# Designing a minibinder for Plantibacter thiosulfate sulfurtransferase

The target, thiosulfate sulfurtransferase from Plantibacter: MLPTTVVIRAAASYGGRMTSTHAPFLVDPLVSTQWLADHLGSESLIVLDASVVELPPLDDGPVRLVSGYDLYLFDGHVPGAVFVELLDTGRGLGASSAEEVRRGAAAIGVTEQHTLVLYDQLDGRSAERLRAALTGAGYERVALLDGGLGRWRSEARELRFGRPDGSFGA

The starting minibinder: SRKPVFVKRVKSAEEAARVLEEKGAKLSEEELERVLRAVEENLRKGMDVYLVIDFIHGQVYVLPYPPQ

Predicted structure:
Amino acid sequence: MLPTTVVIRAAASYGGRMTSTHAPFLVDPLVSTQWLADHLGSESLIVLDASVVELPPLDDGPVRLVSGYDLYLFDGHVPGAVFVELLDTGRGLGASSAEEVRRGAAAIGVTEQHTLVLYDQLDGRSAERLRAALTGAGYERVALLDGGLGRWRSEARELRFGRPDGSFGA
Amino acid sequence: SRKPVFVKRVKSAEEAARVLEEKGAKLSEEELERVLRAVEENLRKGMDVYLVIDFIHGQVYVLPYPPQ
Repeated sequence: MLPTTVVIRAAASYGGRMTSTHAPFLVDPLVSTQWLADHLGSESLIVLDASVVELPPLDDGPVRLVSGYDLYLFDGHVPGAVFVELLDTGRGLGASSAEEVRRGAAAIGVTEQHTLVLYDQLDGRSAERLRAALTGAGYERVALLDGGLGRWRSEARELRFGRPDGSFGA
Repeated sequence: SRKPVFVKRVKSAEEAARVLEEKGAKLSEEELERVLRAVEENLRKGMDVYLVIDFIHGQVYVLPYPPQ
């Protein structure tokens, strides 16, 4: 058991991406929490939780990424949402290769006939990256949840916890 | 089951203290006070606050995010 040393950091969120506020199709790549609530349970809809946590570098090292799976399990998720592991850059939905992205999507049951709604639990940046990867791999119906899980939560909408079967692990 | 990193959104300094205890984070009294103060101050500013325990490097982080 290693001793724990405390590092307290005020991590600034750099969610300063420019909004596409003058594009009339912003609604197409964004769906409201009400729309999502109305369509949950549809066989043509798959909701993906793309949560990744960014840690400050150690000393002068690079930014570190860690899985957001604990947030999915213990802080909750949209009912039916599938957690997506994005840290494996060589395989699955985290990969840079369109072929691997398509393979990862197929492995979780995604087809080109599905509407995909993506969110993450932090600032939306990892969900945006996943959308870009999916659209680059040829999936056309990929939208972001407007306001992410935070807005969903603030509106007191239903949350599920744990794995899809309701368990929390072992 | 050992995890290298644990992450939890916390809604109070009391919750943060409970999570640190439950996960076995070993902090001095000074370190704990700094963590709890950081959590409380950022929550008061209206931020979402994430507590991170990095067991590999022996670090505890308080990560504030503006609400989406």

All structures and binding effects here are computed predictions, not experimental measurements.

## Trial 1: p.Val7His

The starting design is the first template, meaning the best design so far. Its Val7, in strand 1, rests against target Val53 and Leu71 and makes a backbone hydrogen bond to target Asp70. Would p.Val7His impair recognition or improve it?

Predicted recognition is severely impaired, and the template stays. No reliable binding arrangement emerges, perhaps because histidine is too large and polar for this hydrophobic spot.

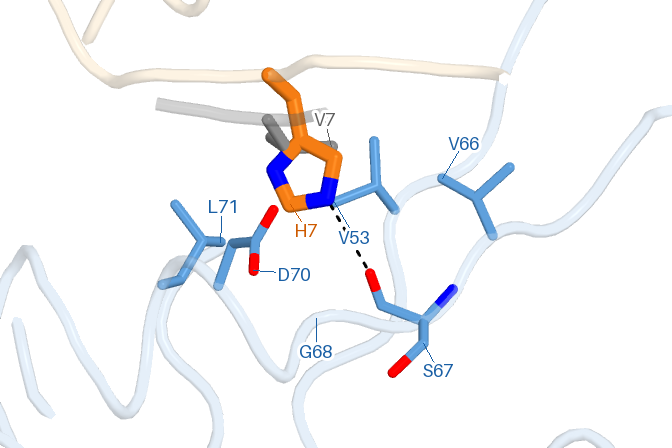
The p.Val7His site, with the old side chain gray, the new one orange, and target residues including Val53, Asp70 and Leu71 blue. The close-ups each come from a single predicted structure, whose polar contacts are dashed; the text goes by what most predictions agree on, which may be fewer bonds.

## Trial 2: p.Asp54Asn, p.Ile56Leu, p.Pro64Leu

Binder Asp54 forms a salt bridge with target Arg64. Binder Ile56 has no lasting contact, and Pro64 only grazes target Arg9 through Ala11. Do these substitutions tighten or loosen the modelled complex?

They loosen it greatly and are dropped. The variant cannot be placed with confidence. Losing the charge pair is a plausible cause, though the three effects cannot be separated.

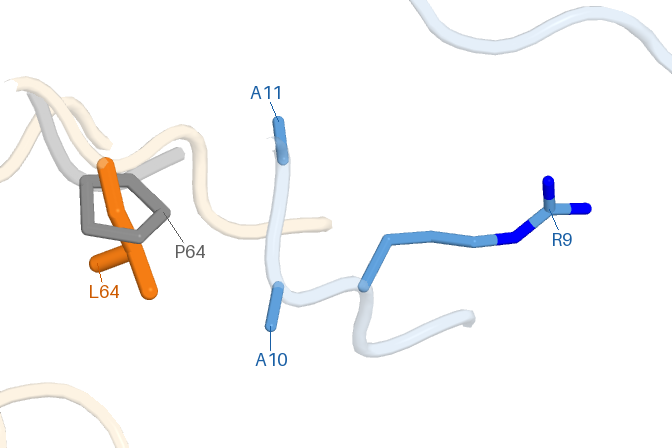
The p.Pro64Leu site, laid onto the template's pose, beside target Arg9, Ala10 and Ala11.

## Trial 3: p.Lys8Arg, p.Asp54Gly, p.Gln68Leu

Binder Lys8 touches target Phe74 and pairs with Asp75, while binder Asp54 pairs with target Arg64. Binder Gln68 hydrogen-bonds to the target backbone at Leu122 and Gly148. Can you tell whether these substitutions improve affinity?

Predicted affinity drops sharply, so the template stands. Binder Arg8 keeps only target Phe74, binder Gly54 has no stable contact, and binder Leu68 touches target Asp123 and Gly147 without hydrogen bonds. The combined loss of polar interactions probably accounts for the drop.

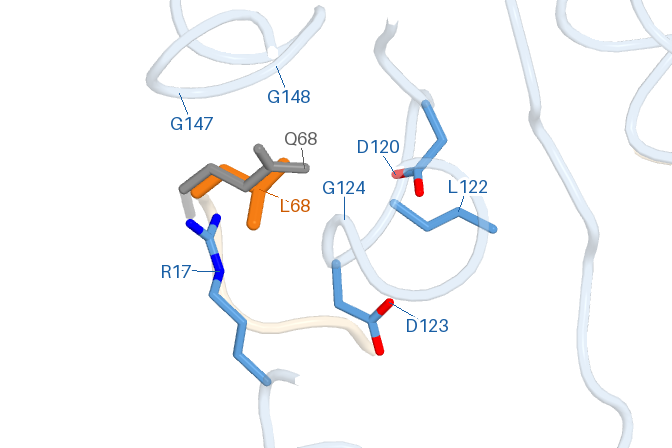
The p.Gln68Leu site near target Leu122, Asp123, Gly147 and Gly148.

## Trial 4: p.Lys26Glu, p.Glu31Gln

Lys26, in a binder loop, touches target Met1, and Glu31, in binder helix 2, leans on target Val6. Does this pair make the binder stickier?

Yes, it is predicted to be stickier and becomes the template. Both contacts survive, the backbone of binder Glu26 hydrogen-bonds to target Thr4, and binder Gln31 bonds to that threonine's backbone. Binder Leu63 also gains target Arg9. The new bonds may secure the target's N-terminal segment, but neither substitution earns sole credit.

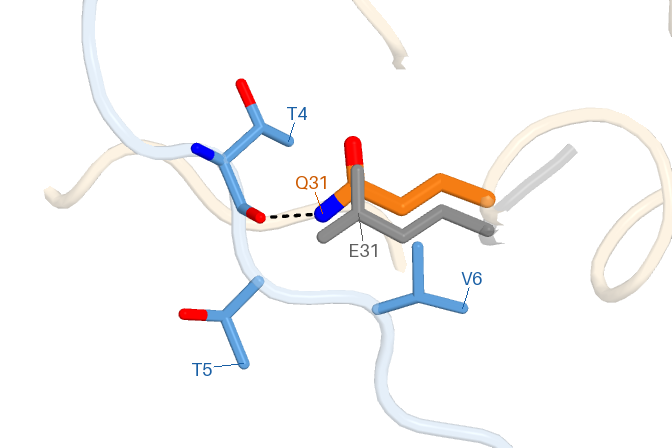
The p.Glu31Gln site beside target Thr4, Thr5 and Val6.

## Trial 5: p.Asp48Asn, p.Pro64Gly

Binder Asp48 has no persistent contact. In this template, Pro64 lies against target Arg9 and Ala11, with a backbone hydrogen bond to target Tyr14. What is the expected binding outcome?

Binding is likely comparable, and the template is retained. Binder Asn48 stays unengaged, while Gly64 pairs backbone to backbone with target Arg9 and Ala11. Losses elsewhere, including binder Val62's contact with target Ile8, may offset that pairing.

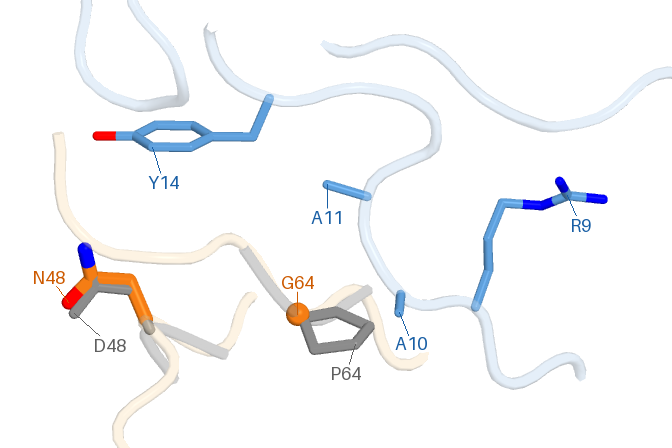
The p.Pro64Gly and p.Asp48Asn substitutions, with target Arg9, Ala11 and Tyr14.

## Trial 6: p.Lys3Arg, p.Val62Ile, p.Gln68Tyr

Binder Lys3 forms a salt bridge with target Asp70. Binder Val62 pairs with the target backbone at Val7 and Arg9, and binder Gln68 hydrogen-bonds to target Asp120 and Leu122. Would these substitutions help or impair recognition?

Predicted recognition suffers badly, and they are discarded. No dependable complex emerges. All three side chains grow, so crowding is possible, but its location is unclear.

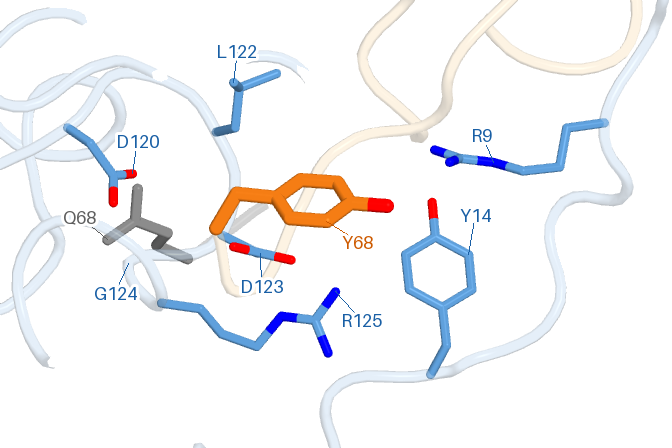
The p.Gln68Tyr site, laid onto the template's pose, near target Asp120, Leu122 and Asp123.

## Trial 7: p.Val7Phe, p.Gln31Tyr, p.His57Gln

Binder Val7 sits against target Val53 and Leu71, and binder Gln31 bonds to target Thr4. Binder His57 touches target Leu58 and hydrogen-bonds to Arg64. Does the modelled complex tighten or loosen?

It loosens greatly, with no trustworthy placement, and the template holds. Phenylalanine is hydrophobic, so together with trial 1 this hints at a size limit at binder position 7, although the other substitutions could be responsible.

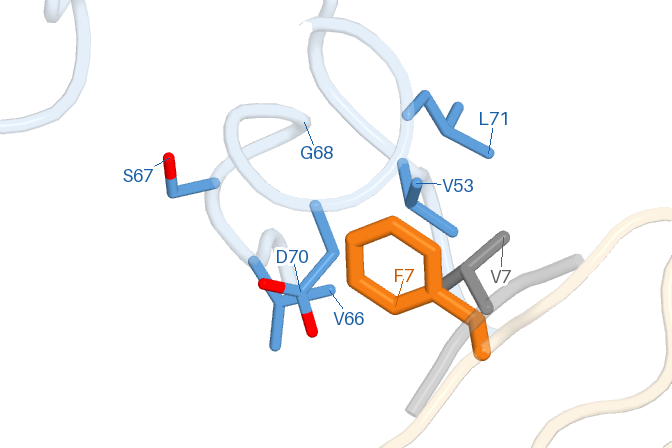
The p.Val7Phe site near target Val53, Asp70 and Leu71.

## Trial 8: p.Val7Gln, p.Ala38Met, p.Tyr61Trp

Binder Val7, on target Val53 and Leu71, now changes along with binder Ala38, which touches target Ile8. Binder Tyr61 lies against target Val7, Leu55 and Pro56 and hydrogen-bonds to Arg64. Would you say affinity improves?

No, computed affinity falls steeply, and the set is rejected. The binding geometry is uncertain. Each replacement adds bulk at an existing contact, and tryptophan lacks tyrosine's hydroxyl, any of which might hurt.

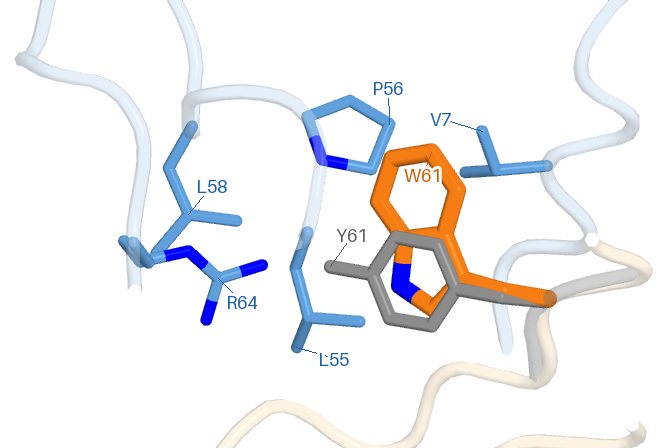
The p.Tyr61Trp site, laid onto the template's pose, near target Val7, Leu55, Pro56 and Arg64.

## Trial 9: p.Pro64Gly

Binder Pro64, which contacts target Arg9, Ala11 and Tyr14, now changes alone. Does p.Pro64Gly make the binder stickier?

No, it is predicted to be about equally sticky, so the template stays. Glycine supplies the backbone NH that proline lacks, and it pairs with target Arg9. Binder Val62 again loses target Ile8, suggesting an even trade.

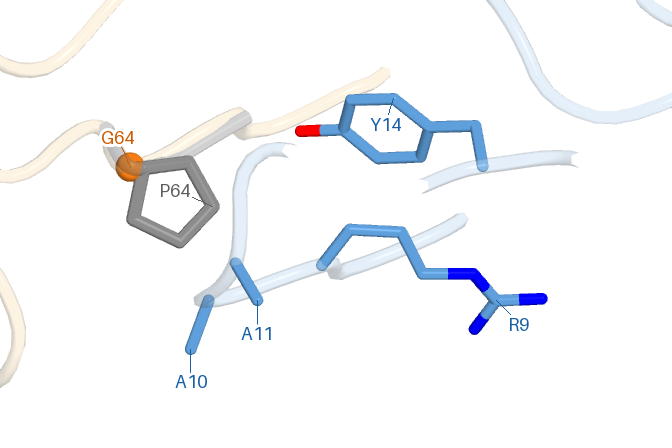
The p.Pro64Gly site beside target Arg9, Ala11 and Tyr14.

## Trial 10: p.Lys8Met, p.Glu26Asn, p.His57Asn

Binder Lys8 engages target Phe74 and Asp75, binder Glu26 meets target Met1 and Thr4, and binder His57 meets target Leu58 and Arg64. How should binding compare with the template?

It is likely comparable, and nothing is carried forward. Binder Met8 merely brushes target Leu71, binder Asn26 keeps the backbone bond to target Thr4, and binder Asn57 keeps target Leu58. The lost salt bridge to target Asp75 and hydrogen bond to Arg64 appear dispensable in this combination.

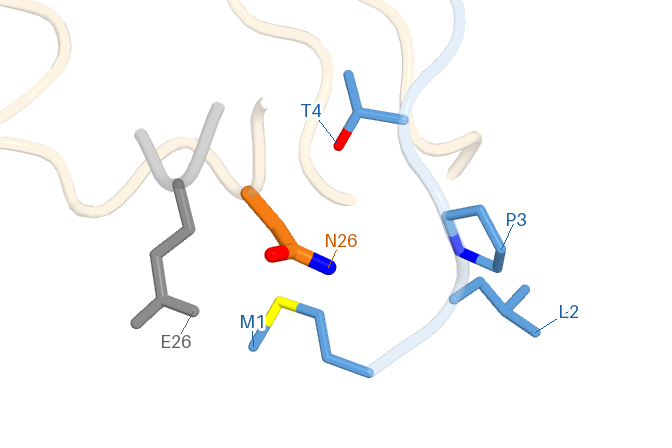
The p.Glu26Asn site beside target Met1 through Thr4.

## Trial 11: p.Arg34Ile, p.Asp54Lys

Binder Arg34 rests on target Val6, and binder Asp54 pairs with target Arg64. Would these substitutions impair recognition or improve it?

Predicted recognition is greatly impaired, with no credible arrangement, and the template remains. Lysine would probably repel target Arg64. Every variant lacking binder Asp54 fares much worse, which points to its salt bridge, although it never changes alone.

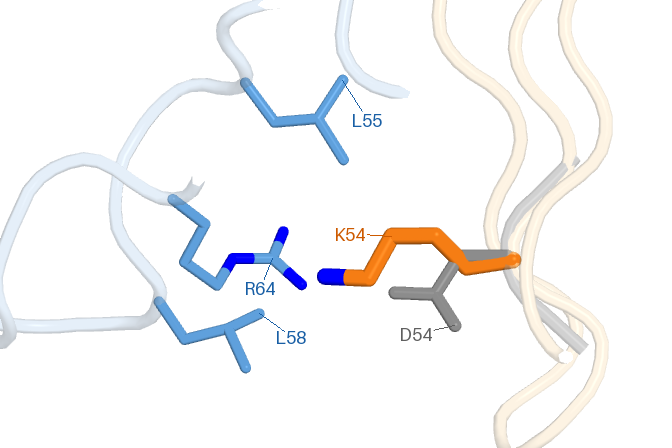
The p.Asp54Lys site, laid onto the template's pose, near target Leu55, Leu58 and Arg64.

## Trial 12: p.Lys3His, p.Gly58Phe

Binder Lys3 pairs with target Asp70, and Gly58, in binder strand 3, shares a backbone hydrogen bond with target Thr5. In the model, do these substitutions tighten or loosen the complex?

They loosen the modelled complex and are dropped. Binder Phe58 keeps the backbone bond and reaches target Leu2, but binder His3 disengages and Phe6 loses target Phe74. Those losses, or strain from replacing a flexible glycine, may outweigh the added contact.

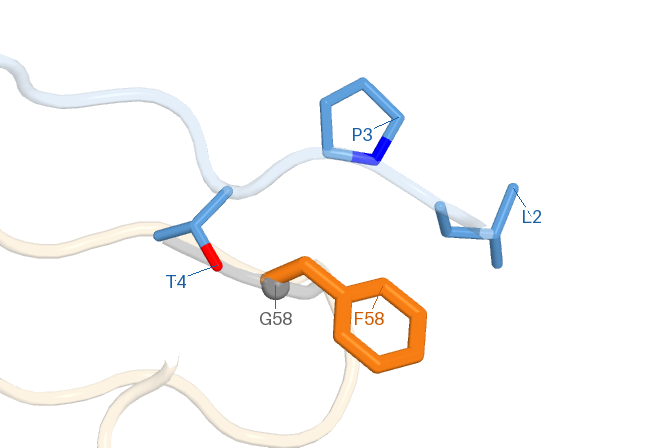
The p.Gly58Phe site beside target Leu2, Pro3 and Thr4.

## Trial 13: p.Val5Pro, p.Asp48Asn, p.Pro64Gly

Val5, in a binder loop, touches target Val66. Binder Asp48 has no regular partner, and Pro64 meets target Arg9, Ala11 and Tyr14. Can you tell whether this set improves affinity?

Predicted affinity improves, and all three enter the template. Binder Pro5 keeps target Val66, binder Asn48 stays unengaged, and Gly64 pairs with the target backbone at Arg9 and Ala11. Binder Lys3 loses its salt bridge, while Gln59 gains a hydrogen bond to target Arg64.

The other two substitutions are neutral together in trial 5, so proline appears to make the difference in this background, perhaps by stiffening the loop before strand 1.

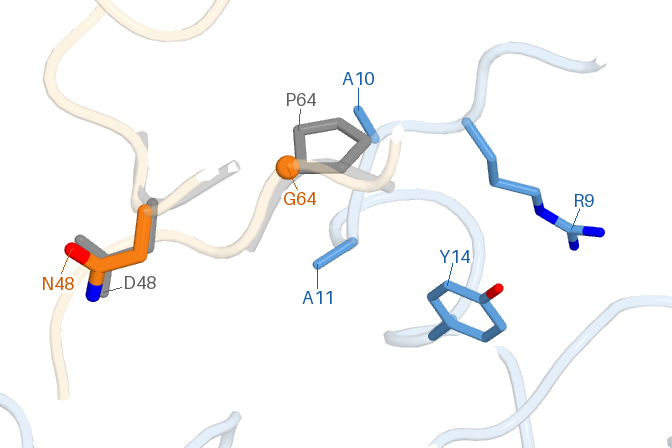
The p.Pro64Gly and p.Asp48Asn substitutions, with target Arg9, Ala10, Ala11 and Tyr14.

## Trial 14: p.Tyr50Leu, p.Gly64Tyr

Tyr50, in binder strand 2, lies against target Leu71 and Leu122 and hydrogen-bonds to the backbone of Gln121. Binder Gly64 pairs with target Arg9 and Ala11. Do these substitutions make the binder stickier?

No, it is predicted to be less sticky, and the template stands. Binder Tyr64 keeps the pairing and leans on target Arg9 and Ala10. Binder Leu50 keeps both leucines and touches target Val53, which binder Val7 loses. Leucine has no hydroxyl to offer target Gln121, which may contribute to the decline.

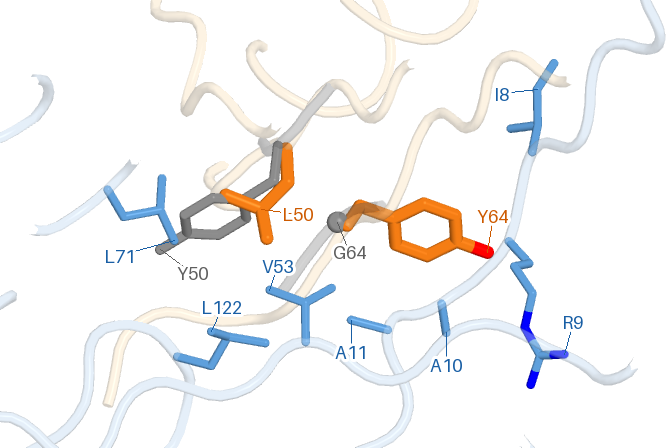
The p.Gly64Tyr and p.Tyr50Leu sites, with target Arg9, Ala10, Val53, Leu71 and Leu122.

## Trial 15: p.Val10Ala

Binder Val10 sits in the loop after strand 1, without a lasting target contact. What binding outcome is expected from p.Val10Ala?

Binding is likely improved, and this becomes the template. Alanine makes no stable contact either, and binder Gln59 loses its bond to target Arg64, so the contacts do not explain the gain.

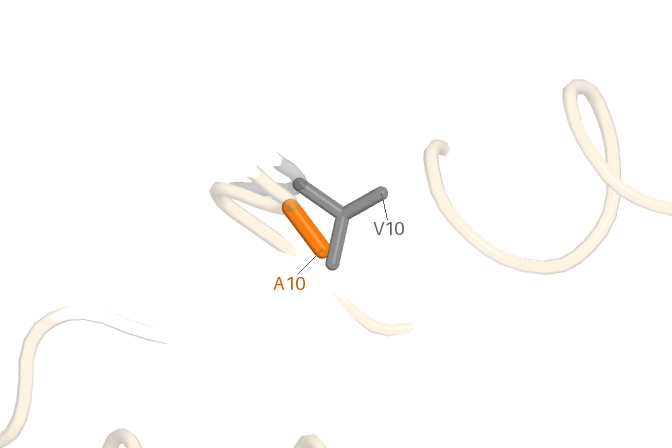
The p.Val10Ala site, with no target residue close enough to draw.

## Trial 16: p.Leu63His

Leu63, in binder strand 3, rests against target Arg9. Would p.Leu63His help or impair recognition?

Predicted recognition is impaired, so leucine stays. Histidine touches target Leu55 instead. Its polar ring may suit the hydrocarbon stretch of the arginine side chain less well than leucine does.

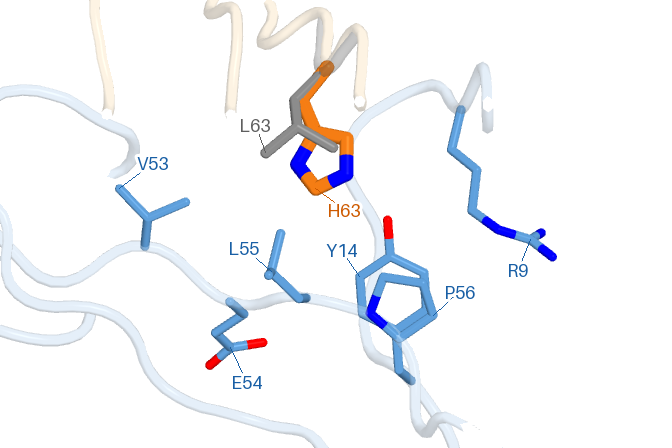
The p.Leu63His site near target Arg9, Tyr14 and Leu55.

## Trial 17: p.Arg9Asp, p.His57Trp

Binder Arg9 touches target Asp75 and bonds to it through the backbone, but also lies against the positively charged target Arg153. Binder His57 touches target Leu58. Does this pair tighten or loosen the modelled complex?

It loosens it greatly, and the template is kept. Binder Asp9 retains the backbone bond but puts a negative charge beside target Asp75, while binder Trp57 touches target Leu2 and Leu58. Repulsion between the acids is a plausible cause, though tryptophan may contribute.

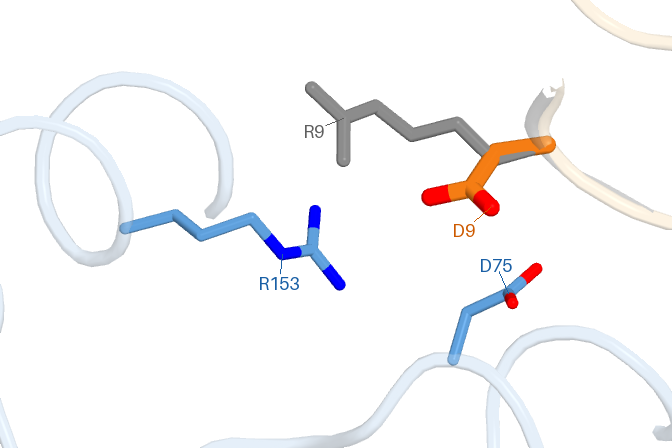
The p.Arg9Asp site with target Asp75 and Arg153.

## What this target wants from a binder

The best design overall is the template from trial 15: SRKPPFVKRAKSAEEAARVLEEKGAELSEEQLERVLRAVEENLRKGMNVYLVIDFIHGQVYVLGYPPQ

It carries p.Val5Pro, p.Val10Ala, p.Lys26Glu, p.Glu31Gln, p.Asp48Asn and p.Pro64Gly. Its predicted binding is far better than the starting design's, and its interface is modelled with confidence.

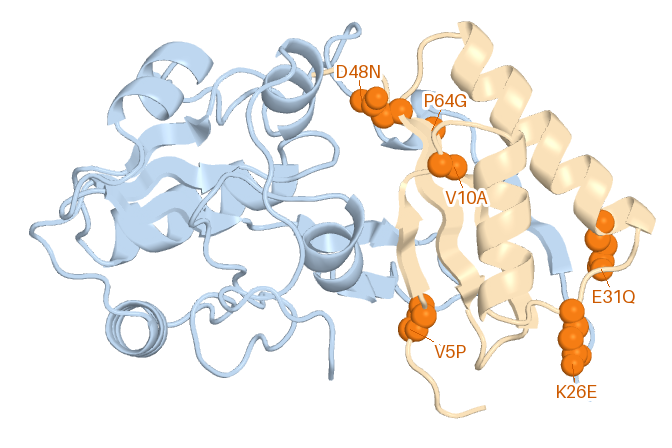
The final complex, with the target pale blue, the binder pale orange and side chains that differ from the start as orange spheres.

The predictions favor a binder whose strand 3 pairs, through Gly58, Val60 and Val62, with the target backbone at Thr5, Val7 and Arg9. Alongside it, binder Glu26 and Gln31 hydrogen-bond to target Thr4, while binder Val35 and Ala38 cover target Val6 and Ile8.

They also favor a compact hydrophobic Val7 on the binder against target Val53 and Leu71, an acidic binder Asp54 facing target Arg64, and an aliphatic binder Leu63 on target Arg9. Binder Tyr50 and Tyr61 each combine ring packing with a hydrogen bond, though neither is tested alone. In the binder's loops, proline is preferred at position 5 and alanine at position 10.

The models argue against larger residues at binder position 7, histidine at 63, removing the acid at 54, adding one at 9, and replacing Gln68 with leucine or tyrosine. Only the histidines at 7 and 63 are tested singly, so the other cautions remain inferences from combined substitutions.